User: The target is an HTH arsR-type domain-containing protein from Actinomycetes.

Target sequence: MKALAHPLRWRILRLCWDRALTNKELSDRLGVAPATVLRHVRALVKQDFLAAEPVRSGTRGALERPYRATGRTWRLGLVDVEGEGLARQVDLAMLAAHRAEVLEAGPNANRETARGTLRLGAASQAELNARMIALITEFVERDEADGEPLSYLWSLVARPER

Starting minibinder: GVNAEVYLHRDNGKYTIILAVDDPKVKGENFYKAEQLMKEVAKELKKNRDDDDKVEKIFESLKKEIKKIL

Here is the predicted structure of the unmutated complex.
């Protein structure tokens, strides 16, 4: 699980979601040195977030090993027993990766952004979260082969007191 | 059953409860219910974090209850 506490690793997982990519392809897409990418790829493979696929012929006959996301990051629930733990580290890394993806996509790629604040008691928070999860799950299951690939984030945070 | 894993991560003396579900049959409301149980059990684990035998018992009970929920 510590593998997911790194923003670059979330970017690798998102890129490897729909297709298998080699270390070279990831390095080119991310603008990060191949050795650095390989270190992160190895960490993700070790914890089964990426899977190596059979080697394929590349340019000039070189063999290239593609990697695909395994799907183990689908529905993760993480709860720190004490407030500064792995769950918080993973959440912060995922937020940073999402910001990086928005920047990479450019100013014309935004499809929707909603902003706001809420004031809800615990029962209403529970209802909101359950309904949001059910709604998103319905559309995830729709999975249209010719549809535009989209990334989304759902996050509620208690506003700082004072 | 369903394809789900529950485990207890420990790093620098701090515990994190982890639920990973890769089964499309698991309804979102049940995943949320499992997460709420994890939050309640985390309070009990905090009280007992220095007693490895109690931590193990509490966590094993949680695993069984999550499998029933999912």
């Amino acid at each position: 699980m510590k593998a997911l506490a790194h923003p670059l690793r979330w970017r690798i997982l998102r890129l490897c979601w729909d297709r298998a990519l080699t270390n070279k392809e990831l390095s080119d897409r991310l603008g990060v040195a191949p050795a650095t990418v390989l270190r992160h790829v190895r960490a993700l493979v070790k914890q089964d977030f990426l899977a190596a696929e059979p080697v394929r012929s590349g340019t000039r006959g070189a063999l290239e090993r593609p990697y695909r996301a395994t799907g183990r990051t689908w529905r993760l629930g993480l709860v720190d027993v004490e407030g500064e733990g792995l769950a918080r580290q993973v959440d912060l890394a995922m937020l940073a990766a999402h910001r990086a993806e928005v920047l990479e996509a450019g100013p014309n790629a935004n499809r929707e952004t909603a902003r706001g604040t809420l004031r809800l008691g615990a029962a209403s928070q529970a209802e909101l979260n359950a309904r949001m999860i059910a709604l998103i799950t319905e559309f995830v299951e729709r999975d249209e082969a010719d549809g535009e690939p989209l990334s989304y984030l759902w996050s509620l945070v208690a506003r700082p007191e004072r | 059953g369903v394809n789900a894993e529950v485990y207890l991560h420990r790093d620098n003396g701090k515990y994190t409860i982890i639920l990973a579900v890769d089964d499309p049959k698991v309804k979102g409301e049940n995943f949320y219910k499992a997460e709420q149980l994890m939050k309640e059990v985390a309070k009990e684990l905090k009280k007992n974090r220095d007693d490895d035998d109690k931590v193990e018992k509490i966590f094993e009970s949680l695993k069984k209850e999550i499998k029933k929920i999912l």

All structures and binding effects discussed here are computed, not measured.

True or false: with Y15→E and D22→A, the binder is predicted to bind less well than the starting design.

Reply: True, it is predicted to bind far less well. Binder Y15 normally lies against target V81 and pairs with its backbone, while D22 has no stable contact. The mutant cannot be placed reliably on the target, so contacts cannot show which mutation is responsible. The starting design remains the running best.

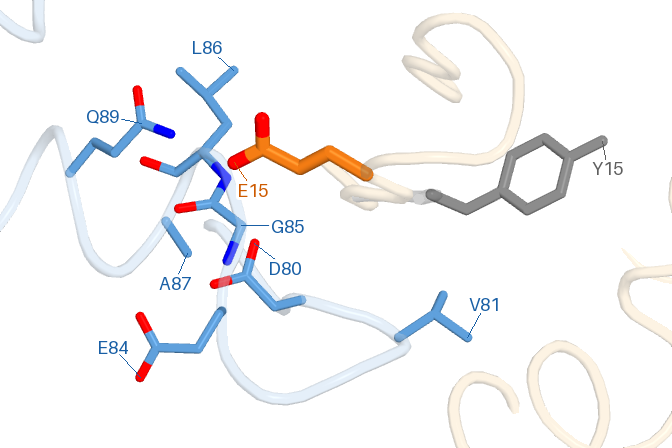
Y15→E is overlaid on the earlier pose near target V81, with the old side chain gray, the new one orange and target residues blue. Each close-up shows one of several predicted models, with close polar atoms joined by dashes; the discussion ignores those that don't recur across predictions.

User: Does the mutant with D22→S and P24→R outperform the running best in predicted binding?

Reply: Yes, it is predicted to outperform it. In this binder loop, P24 only grazes target E141, whereas R24 rests on target W74. S22 gains light contact with target G71, R72 and W74. Arginine's flat, charged tip suits an aromatic ring, which may help, though the mutations are not tested separately. Both carry forward.

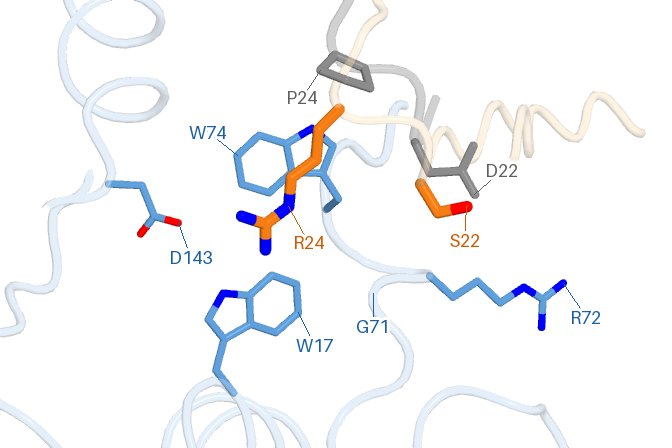
P24→R and D22→S are shown with target G71, R72 and W74.

User: Classify the effect of L19→Y, D23→N, F31→Y and R49→H on binding as increased, decreased or unchanged.

Reply: Decreased, according to the prediction. H49 loses the salt bridge to target E82, plausibly because histidine is shorter and mostly uncharged. Y31 trades target L76 for I133, and N23 slips away from target W74. Y19 keeps its backbone bond to target G77 and adds contact with L76, but the set is dropped.

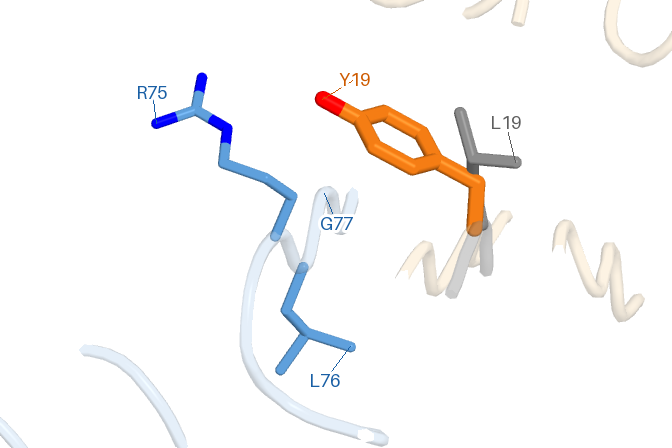
L19→Y is shown with target R75, L76 and G77.

User: Is the mutant with N12→G, K14→L, R24→P and K67→E predicted to bind more strongly?

Reply: No, it is predicted to bind more weakly. Restoring proline leaves only a light touch on target W74, and L14 loses lysine's hydrogen bond to the backbone of target E84. Either loss could matter. Binder positions 12 and 67 make no lasting contact before or after.

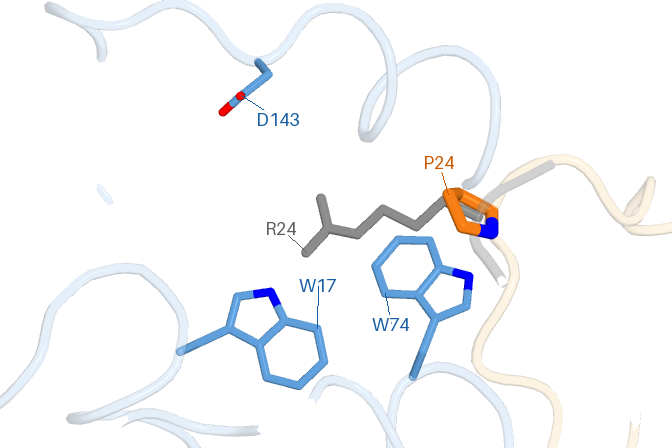
R24→P is shown with target W17, W74 and D143.

User: With K14→I, L19→M, A20→P and R24→E, is binding tightened or loosened?

Reply: Greatly loosened, in the model. I14 gives up the bond to target E84, and E24 leaves target W74, although M19 keeps its backbone pairing. P20 sits in the binder's second strand, which pairs with the target, and proline may distort it. The neighboring strand also loses contacts with target M1, K2 and R72.

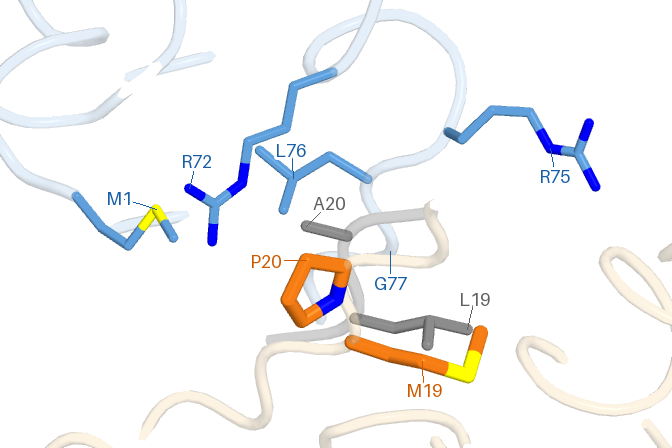
L19→M and A20→P are shown with target R72, R75, L76 and G77.

User: True or false: with E5→T, V21→N, M38→L and K39→I, the binder no longer binds as well as the running best.

Reply: True, its computed binding is weaker. Neutral T5 cannot keep the salt bridge to target R72, a possible cause. N21 retains the backbone bond to target R75. In the binder's first helix, L38 adds contact with target G77, but I39 draws back from target V79, and unchanged Y32 loses its packing against target A130 and I133.

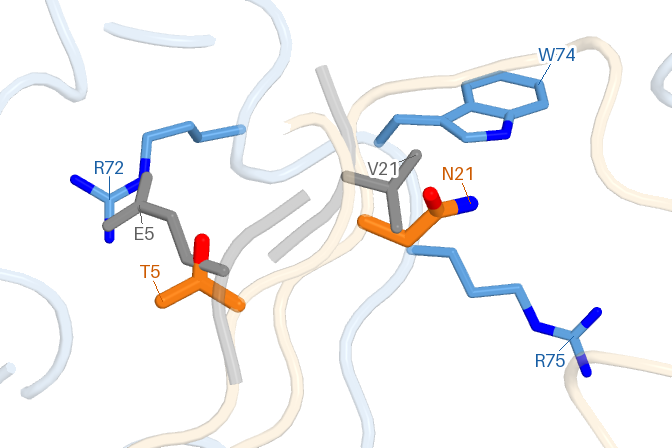
V21→N and E5→T are shown with target R72, W74 and R75.

User: Does the mutant with K27→L and Y32→W outperform the running best at binding?

Reply: No, they are predicted to perform alike. W32 still covers A130 and I133 on a target helix, but lacks tyrosine's contact with target N129 and hydrogen bond to target A126. L27 stays at the fringe of the interface. Tyrosine seems replaceable here, though neither mutation is kept.

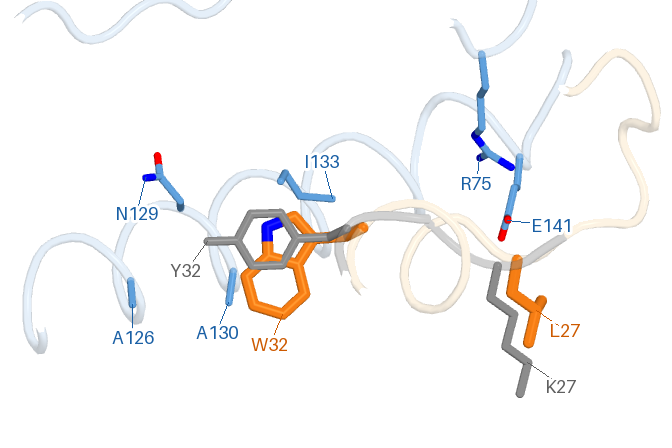
Y32→W and K27→L are shown with target R75, A130, I133 and E141.

User: Is binding increased, decreased or unchanged by V21→Q and R24→H?

Reply: Predicted binding is decreased. Yet Q21 adds packing and hydrogen bonds with target W74 and R75, and H24 reaches target V140 and E141 while staying on W74. Binder H9 does lose target K2, but the contacts do not readily explain the decline: a design can touch more of the target and still fare worse.

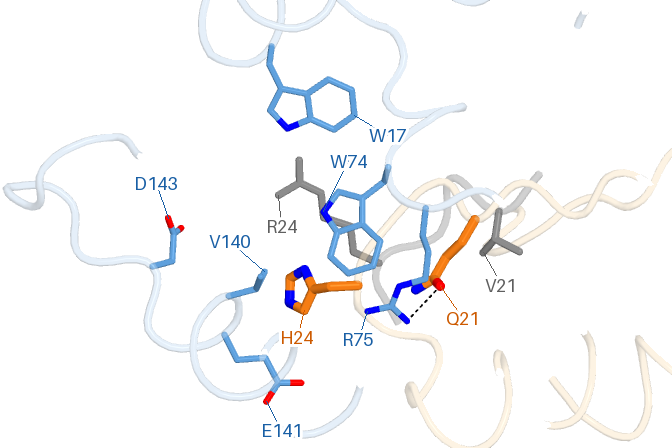
V21→Q and R24→H are shown with target W74, R75, V140 and E141.

User: Is the mutant with A20→R, E35→R and L45→H predicted to bind more strongly?

Reply: No, weaker binding is expected. R20 reaches target M1, L76 and the Q47 backbone, but binder E5 loses its salt bridge to target R72. Extra positive charge near that arginine may be unfavorable. R35 only skims target G77, where glutamate sits snugly, and H45 stays against target V81.

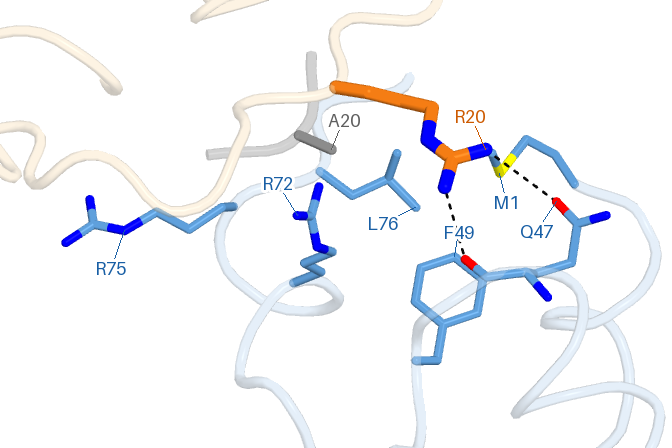
A20→R is shown with target M1, Q47, R72 and L76.

User: Do Y15→A, F31→W and E35→K tighten or loosen binding?

Reply: Seemingly neither, going by the prediction. A15 keeps both the backbone bond and the packing with target V81, suggesting that the tyrosine ring is dispensable. W31 exchanges target L76 for I133, and K35 eases off target G77. The running best is unchanged.

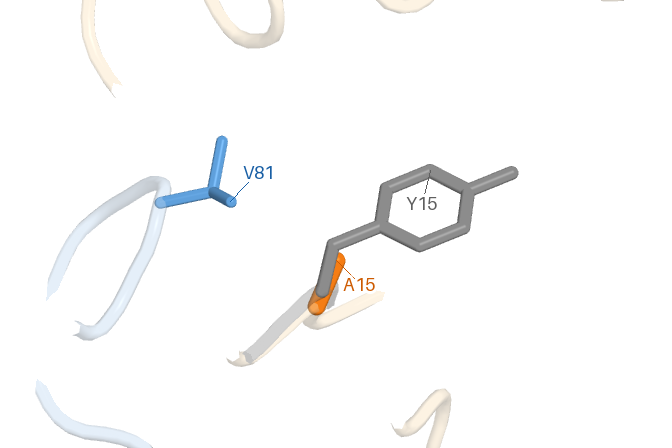
Y15→A is shown with target V81.

User: True or false: with T16→N, I18→Y, D23→M and M38→V, binding falls short of the running best.

Reply: True, and by a wide predicted margin. N16 still hydrogen-bonds to target D80 but loses threonine's packing against target L78 and L86. The larger Y18 now reaches L86, while binder H9 loses it, so this hydrophobic patch may fit less well. M23 settles on target W74 as binder R24 loses that packing, and V38 stays on target V79.

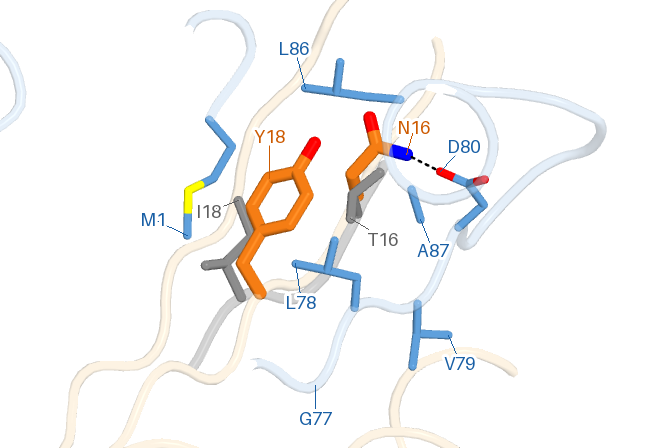
T16→N and I18→Y are shown with target M1, L78, D80 and L86.

User: Does the mutant with R24→M, G28→S, F31→L and A42→G outperform the running best?

Reply: No, it is predicted to underperform badly. L31 loses target L76, and G42 has little contact left with target V81. Glycine may also destabilize the binder's helix. M24 still lies on target W74, and S28 gains target I133 and A134, but the combination is discarded.

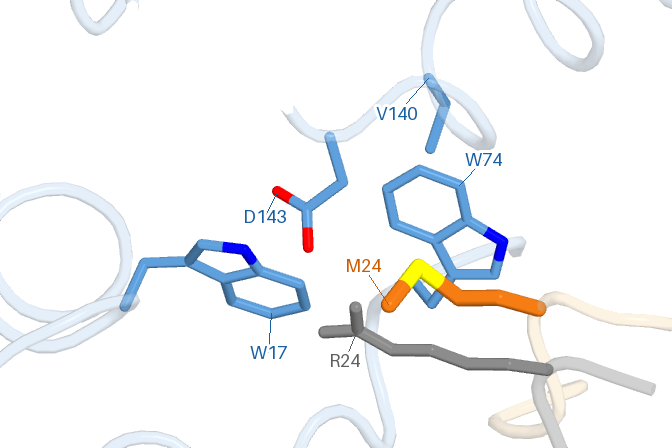
R24→M is shown with target W74 and V140.

User: How would you classify binding with G28→P, E35→Y and R49→K: increased, decreased or unchanged?

Reply: Increased, in the prediction. Where glycine makes only glancing contact, P28 nestles against target I133, A134 and T137, and proline is often tolerated at the start of a helix. Y35 extends from target G77 to V79, while K49 preserves the salt bridge to target E82. Added nonpolar packing probably helps, though no mutation can take sole credit. All three join the running best.

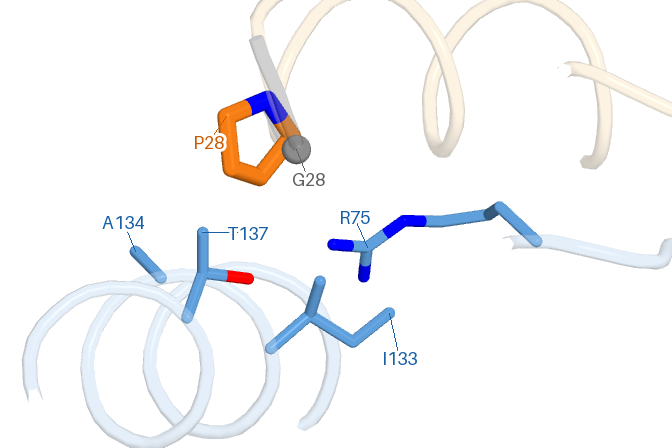
G28→P is shown with target I133, A134 and T137.

User: Is stronger binding predicted with Y7→E, G13→H, I17→R and A20→L?

Reply: No, far weaker binding is predicted. The strand pairing slips by one residue: binder positions 16, 18 and 20 now bond to target V81, V79 and G77, replacing 15, 17 and 19. Putting a charge in place of I17 may drive the shift, which leaves R17 against target L78 and L86. E7 trades target M1 for a salt bridge to R72, and H13 makes no stable contact.

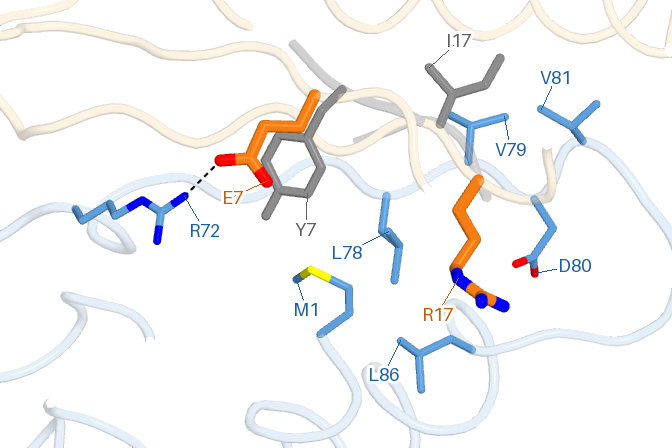
I17→R and Y7→E are shown with target R72, L78, V79 and L86.

User: With D11→Y, I18→Y and Y32→L, is binding tightened or loosened?

Reply: Much loosened, as modelled. Y11 touches target K2 but cannot form aspartate's salt bridge. L32 keeps only I133 among its partners on the target helix. Y18 retains target M1 and L78, yet binder Y7 loses M1, perhaps through crowding. Both mutants so far with I18→Y fare very poorly, though each carries other mutations.

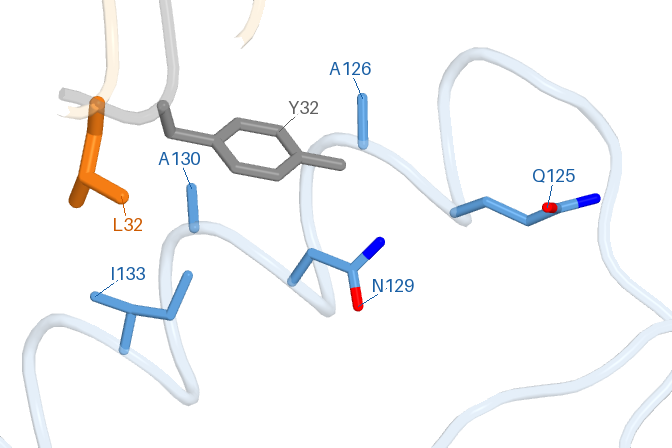
Y32→L is shown with target A126, N129, A130 and I133.

User: True or false: with A20→L, Y32→S, Q36→E and K47→A, the binder no longer binds as well as the running best.

Reply: False; it is now predicted to bind better. L20 fits against target M1, R72 and L76, which alanine hardly reaches, plausibly filling spare room. Its presence in the slipped-strand mutant therefore does not rule it out. S32 keeps only target A130, E36 picks up target A126, and A47 makes no stable contact. Binder Y7 also gains a hydrogen bond to target R72, and binder F31 reaches target I133. All four mutations are kept.

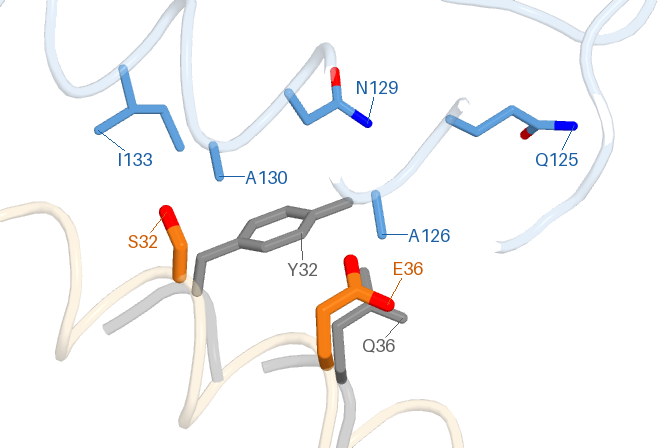
Y32→S and Q36→E are shown with target A126, A130 and I133.

User: Does the mutant with V21→E, S22→Y, F31→R and A42→Y outperform the running best at binding?

Reply: No, it is predicted to do far worse. No dependable bound structure emerges, so its contacts are unknown. Arginine may be a poor substitute where binder F31 meets target R75, L76 and I133, and tyrosine may be too bulky where binder A42 meets target V81.

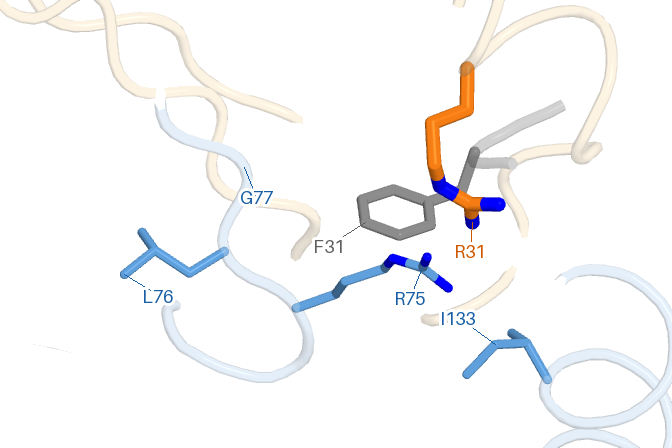
F31→R is shown with target R75, L76 and I133.

User: Which design is best overall, and what does this target want from a binder?

Reply: The best carries A20→L, D22→S, P24→R, G28→P, Y32→S, E35→Y, Q36→E, K47→A and R49→K, and is predicted to bind far better than the start.

Its sequence is: GVNAEVYLHRDNGKYTIILLVSDRKVKPENFSKAYELMKEVAKELKANKDDDDKVEKIFESLKKEIKKIL

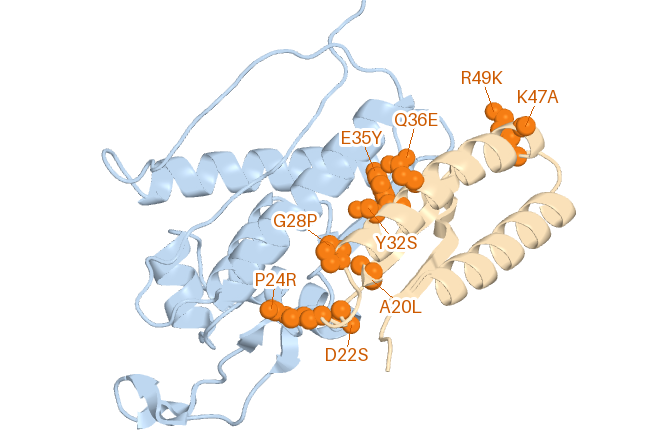
The final complex shows the target in pale blue and the binder in pale orange, with side chains changed from the start as orange spheres.

The predictions favor a binder strand whose positions 15, 17, 19 and 21 pair with the backbones of target V81, V79, G77 and R75. Between them, T16 bonds to target D80, and the aliphatic I18 and L20 cover target M1, L76 and L78.

On the binder helix, they favor P28 against target I133, aromatic rings at 31 and 35 over the target strand, and small A42 beside target V81. Around the edges, the best design has acidic residues at 5 and 11 for target R72 and K2, a basic residue at 49 for target E82, and arginine at 24 for target W74. Binder positions 15 and 32 can manage without a ring.

The predictions argue against proline or an arginine at 17 in the pairing strand, tyrosine at 18, glycine or a bulky residue at 42, and removal of the salt bridges. Every mutant combines several mutations, so each of these preferences remains an inference.